Interviewer: We start from this nanobody: QVQLVETGGGLVQAGGSLRLSCAASGRIFNRYNIAWFRQAPGTEREFVALIVLRIHTYYADSVKGRFVISRDNDKNMAYLQMNSLKSEDTAIYYCGAGRRRRLIRSPRDFEGDYWGQGTQVTVSS

Its target is a DUF551 domain-containing protein from Cronobacter sakazakii: MEWIKCSERMPPDETPVLVNFNGEPRIGEIRWDHPTNEESYQSFRYWDCPYNDGQSWEVFDITHWMPLPAMPAE

How does it sit?

Designer: Every structure and binding effect here comes from computation, not experiment. With each chain numbered sequentially, CDR2 lies against the target's Y41, F44, Y46, E58 and F60. CDR3 arginines pair with target D33, E38 and D48, while CDR1 reaches target N52 and Q55.

Interviewer: Does L103G, in CDR3, cost us any binding?

Designer: The leucine has no steady target contact, and predicted binding improves without it. Glycine makes none either, so it may help by freeing the loop's backbone. This variant becomes the template for further mutations.

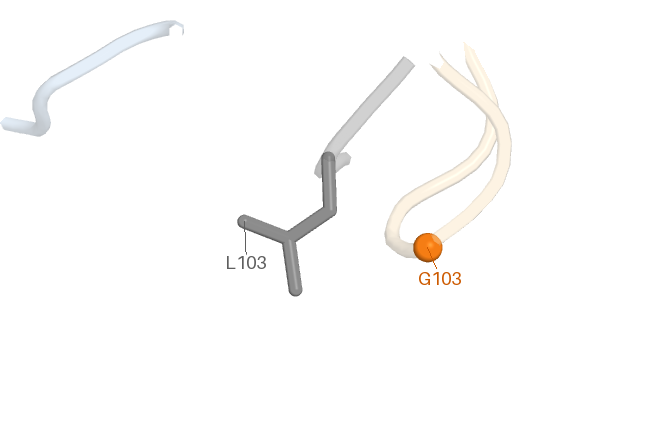
L103G, with the old binder overlaid on the new pose; close-ups show old side chains gray, new ones orange and any nearby target residues blue. The close-ups each come from a single predicted structure, whose polar contacts are dashed; the text counts only contacts that most of the models share.

Interviewer: Is L53K with Y58K and Y59R an improvement?

Designer: In CDR2, L53 rests against target Y46, S56 and E58, Y58 meets target P35 and Y41, and Y59's backbone hydrogen-bonds to that same Y41. The prediction is a large regression, with no reliable pose. Positive charges may suit these largely aromatic contacts poorly.

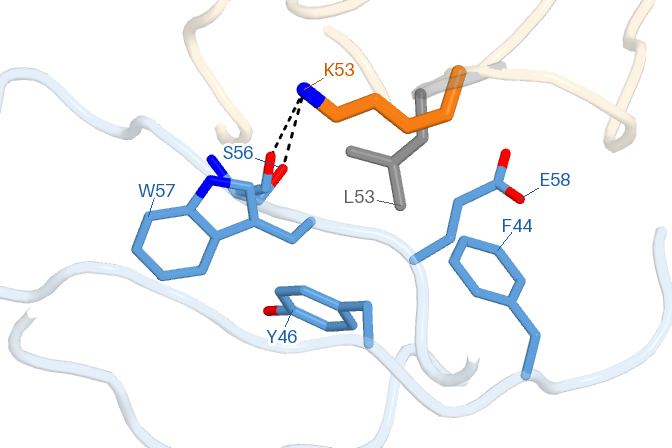
L53K beside target F44, Y46, S56 and E58.

Interviewer: Are V52L, I55V, Y58W and R105I together neutral?

Designer: Besides Y58's contacts, I55 holds target E58 and F60, V52 grazes target F44 and E58, and CDR3's R105 skims target D33 through T36. The set is predicted to be very detrimental. No clear pose emerges, perhaps because CDR2 needs particular shapes as well as hydrophobicity.

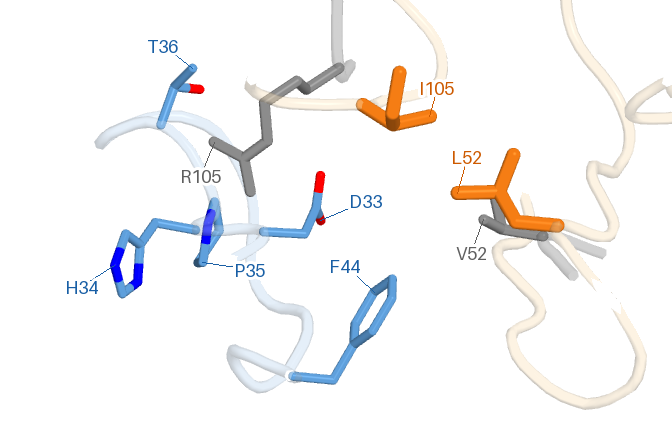
R105I and V52L near target D33 through T36 and F44.

Interviewer: How would L53G alone change the interaction?

Designer: It removes the side chain lying on target Y46, S56 and E58, and would be expected to weaken binding greatly. The nanobody has no convincing placement, which suggests this leucine is a hydrophobic anchor.

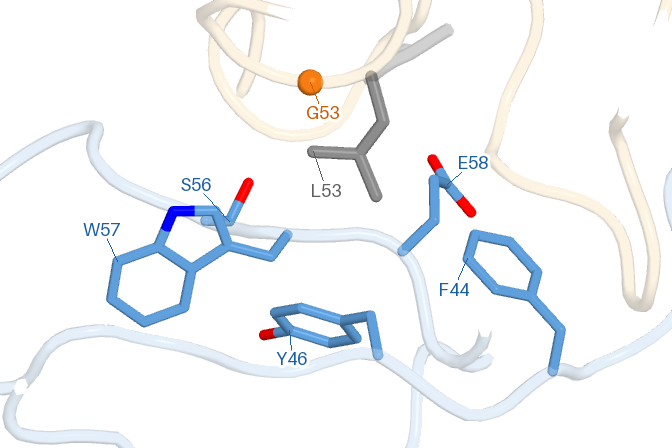
L53G beside target Y46, S56 and E58.

Interviewer: Briefly, how do R31S, R54K, H56A and R105L change binding?

Designer: The binder's R31 pairs with target D53, R54 with target D61, and H56 touches target F44 and E58; R105 makes only glancing contact. Predicted binding erodes severely, leaving the pose uncertain. Lost polar contacts could be responsible, but no single mutation can be blamed.

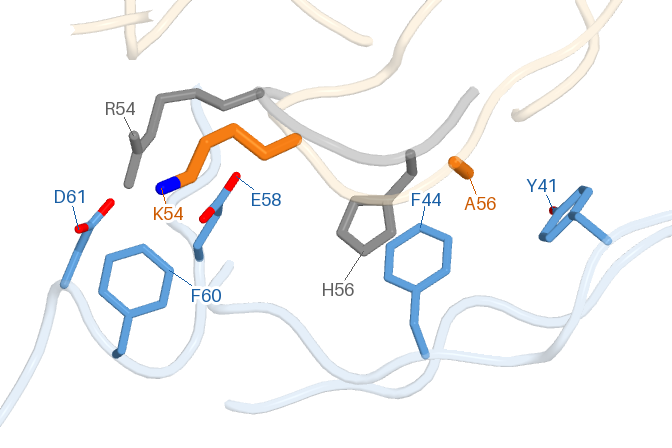
R54K and H56A near target F44, E58, F60 and D61.

Interviewer: Does T57R cost us anything?

Designer: T57, in CDR2, has no lasting target contact, yet much of the predicted binding is lost, along with a dependable pose. The contacts don't explain this.

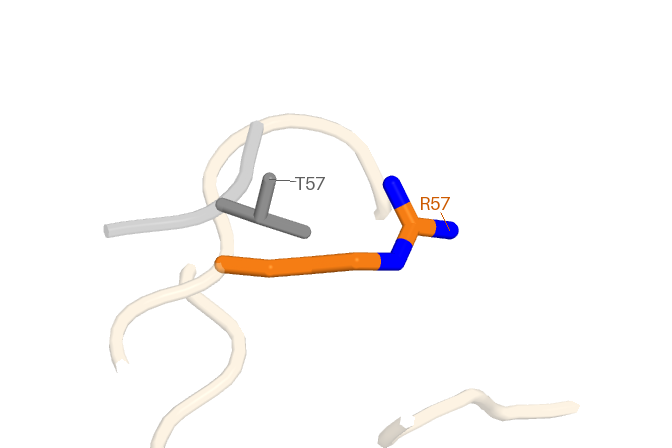
T57R, with no target residue close enough to draw.

Interviewer: Do L53I, R100A and R105L improve things?

Designer: Alongside L53's packing and R105's light touch, R100 in CDR3 forms a salt bridge with target D33 and leans on target Y46. The computed result is far worse, with no settled pose. Losing that bridge or changing the leucine's branching could each contribute.

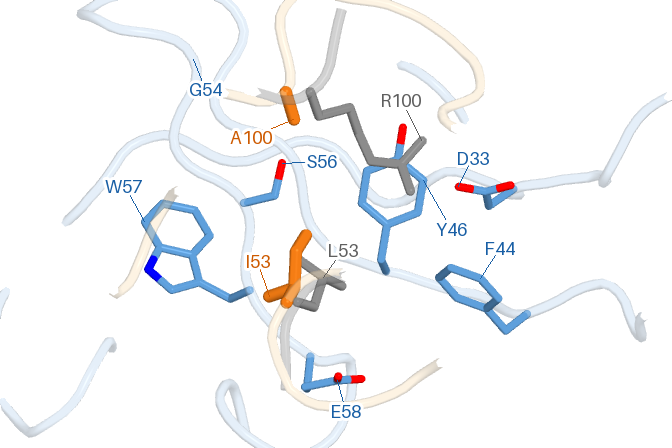
L53I and R100A overlaid on the earlier pose, near target D33, Y46 and E58.

Interviewer: Is combining R31K, I55Y, R102N and R105K neutral?

Designer: Binder R31 and R102 pair with target D53 and D48 respectively, I55 meets target E58 and F60, and R105 brushes the surface. The combination is predicted to be detrimental. K31 shifts to target G54 and Q55, K105 bonds through its backbone to target T36 and N37, and binder N30 bonds to target S56. But both salt bridges disappear, as does packing on target F60, which probably outweighs the gains.

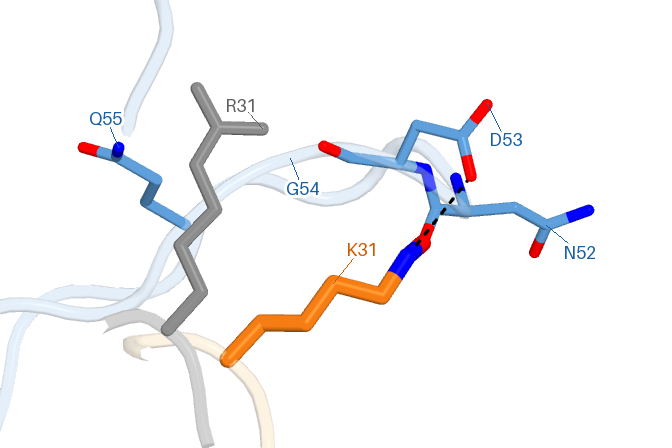
R31K beside target N52, D53, G54 and Q55.

Interviewer: How would N33A, H56Y, R99E and R100N affect the interaction?

Designer: N33 in CDR1 has no steady partner, while H56, R99 and R100 engage target E58, D53 and D33 respectively. Modelled binding weakens sharply, and no trustworthy pose remains. Removing two positive charges and adding a negative one plausibly suits this acidic surface badly.

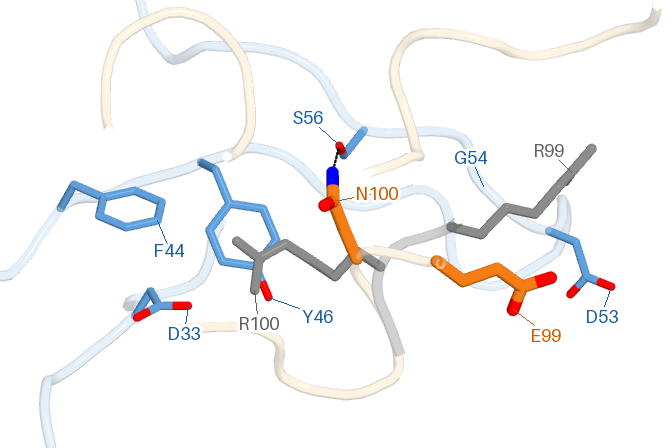
R100N and R99E near target D33, Y46 and D53.

Interviewer: What does H56N alone do to binding?

Designer: The histidine lies against target F44 and hydrogen-bonds to target E58. Replacing it erodes predicted binding severely and leaves the placement unresolved. Asparagine can also hydrogen-bond, so the ring's shape and reach probably matter.

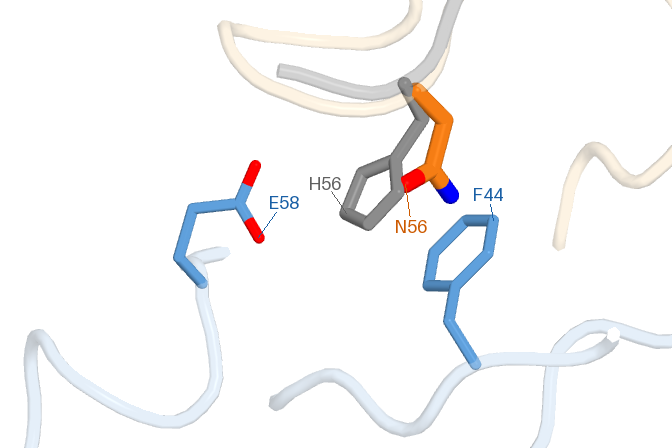
H56N overlaid on the earlier pose, beside target F44 and E58.

Interviewer: Is there a cost to L53N, Y58L and P107W?

Designer: L53 and Y58 rest on target Y46 and Y41 respectively; P107 in CDR3 has no steady contact in this template. The predicted cost is large, with no clear pose. A polar residue at 53 might be enough, given the glycine result.

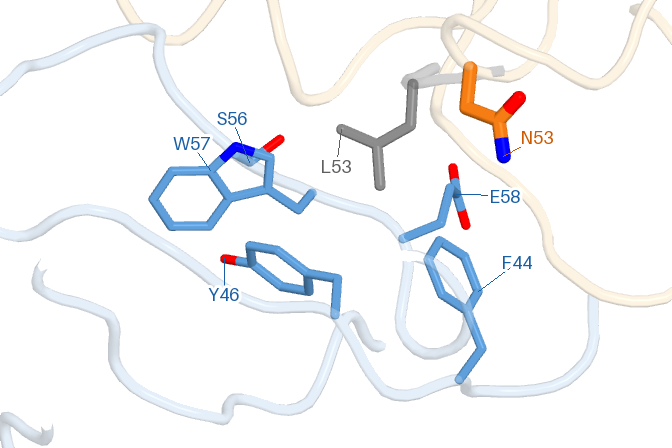
L53N beside target F44, Y46, S56 and E58.

Interviewer: Is the variant with R54S, G98R, S106V and G112I an improvement?

Designer: R54 touches target E58 and F60 and pairs with target D61. In CDR3, S106 grazes target T36, and neither glycine has a steady partner. It is a predicted improvement, and becomes the template. S54 gives up the salt bridge but keeps the backbone bond to target E58 and adds a side-chain bond. V106 settles against target E38 and Y41, and binder R102 gains contacts with target D33 and Y46. R98 and I112 make no steady contact. Better CDR3 packing may explain the gain, though the four mutations aren't separated.

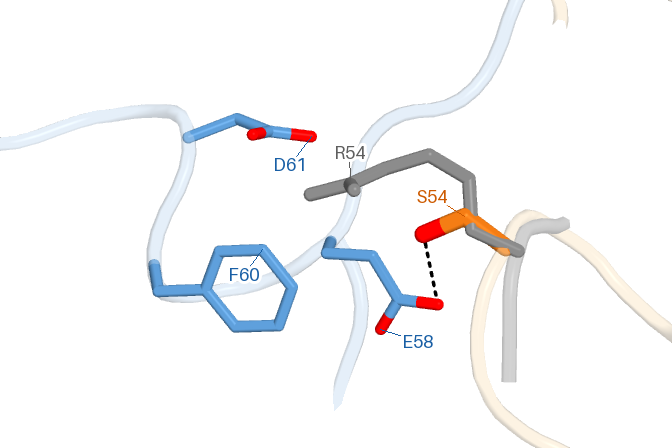
R54S beside target E58, F60 and D61.

Interviewer: Are L53N, Y58L, R99L and R105G neutral together?

Designer: L53 and Y58 still meet the target's tyrosines, and R99 bonds to the backbone of target D53. R105 now pairs with target D33, bonds to target Q42 and lies against target P35, E38, Y41 and F44. The set is computed to be highly detrimental. No reliable pose survives, probably because both loops lose contacts at once.

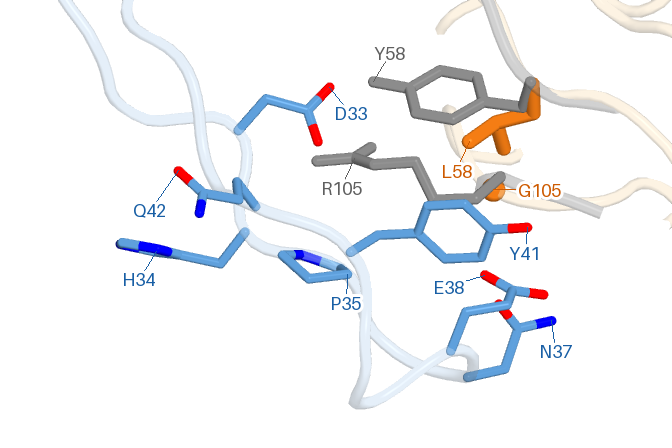
R105G and Y58L overlaid on the earlier pose, near target D33, P35, Y41 and Q42.

Interviewer: How would F29D, D109E and F110D change the interaction?

Designer: F29 is in CDR1, the others in CDR3, and none steadily touches the target. Predicted binding strengthens, making this the template. D29 meets target Q55, while E109 and D110 have no steady partners. Binder R102 regains its salt bridge with target D48, and S54 trades its side-chain bond to target E58 for packing. The benefit may be indirect, through loop shape.

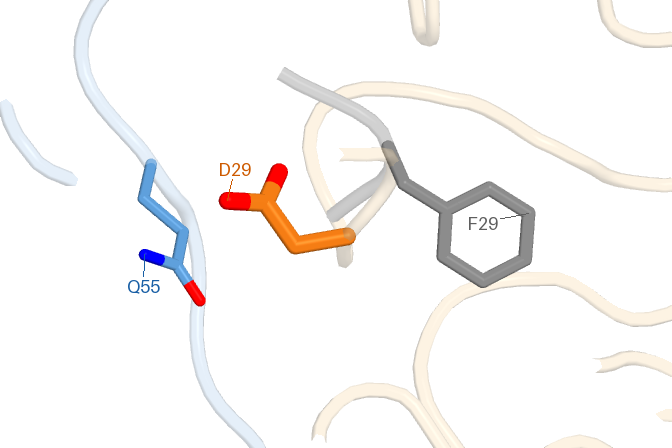
F29D beside target Q55, with the old binder overlaid on the new pose.

Interviewer: What do V52F, S54H, H56W and Y58K do?

Designer: V52 and H56 touch target F44, S54 and H56 bond to target E58, and Y58 meets target Y41. Expected binding erodes badly, with no convincing placement. Three larger side chains may overcrowd CDR2.

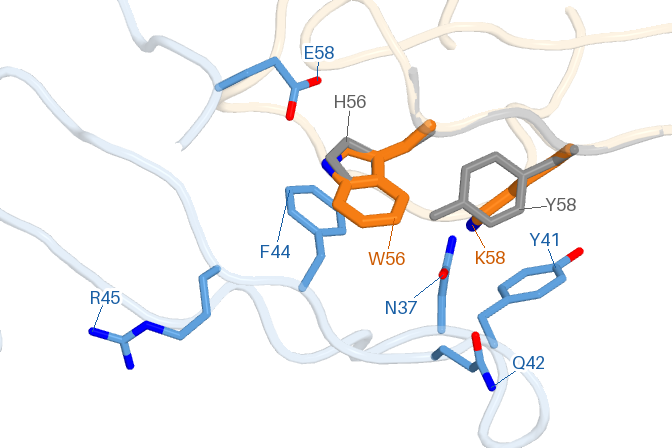
Y58K and H56W overlaid on the earlier pose, near target Y41, F44 and E58.

Interviewer: Does G103F cost any binding?

Designer: G103's backbone now hydrogen-bonds to target D33 and T36. The predicted loss is large. F103 keeps a bond to target T36 but not D33, and binder R102 loses its bond to target Y46. As with the original leucine, a bulky residue probably hinders the loop's fit.

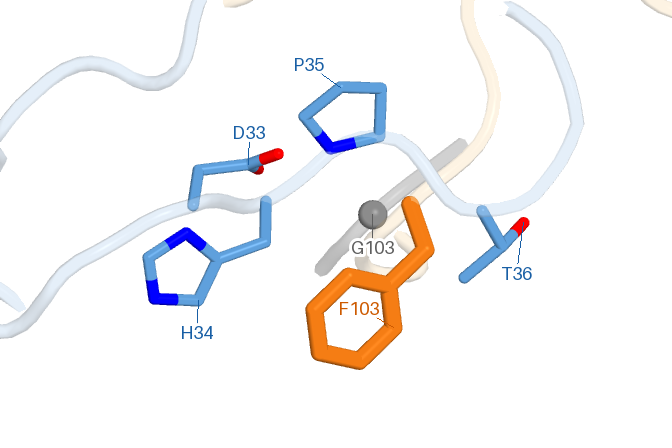
G103F beside target D33, H34, P35 and T36.

Interviewer: Which design comes out best?

Designer: The one carrying F29D, R54S, G98R, L103G, S106V, D109E, F110D and G112I. It has a confidently modelled interface and is predicted to bind far better than the start: QVQLVETGGGLVQAGGSLRLSCAASGRIDNRYNIAWFRQAPGTEREFVALIVLSIHTYYADSVKGRFVISRDNDKNMAYLQMNSLKSEDTAIYYCGARRRRRGIRVPREDEIDYWGQGTQVTVSS

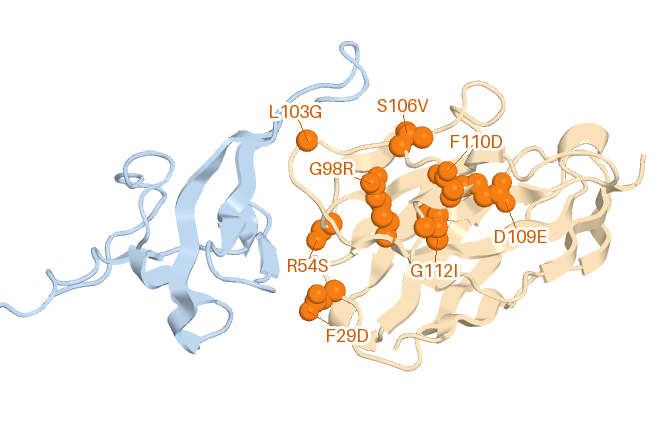
The final complex, with the target pale blue, the binder pale orange and side chains differing from the start as orange spheres.

Interviewer: So what does this target want from a binder?

Designer: The predictions favor a closely fitted CDR2: leucine at 53 against target F44 and Y46, histidine at 56 between target F44 and E58, and backbone bonds from 54 and 55 to that glutamate. In CDR3 they favor glycine at 103, and arginines at 99, 100, 102 and 105 facing target D53, D33 and D48. Binder Y58 and V106 cover target Y41.

Single mutations support the choices at 53, 56 and 103; the rest are inferred from contacts and combined changes. The predictions argue against stripping the side chain from 53, replacing the histidine at 56, or putting arginine at 57 or bulk at 103, and more tentatively against crowding CDR2 or removing the CDR3 arginines that meet the target's acids.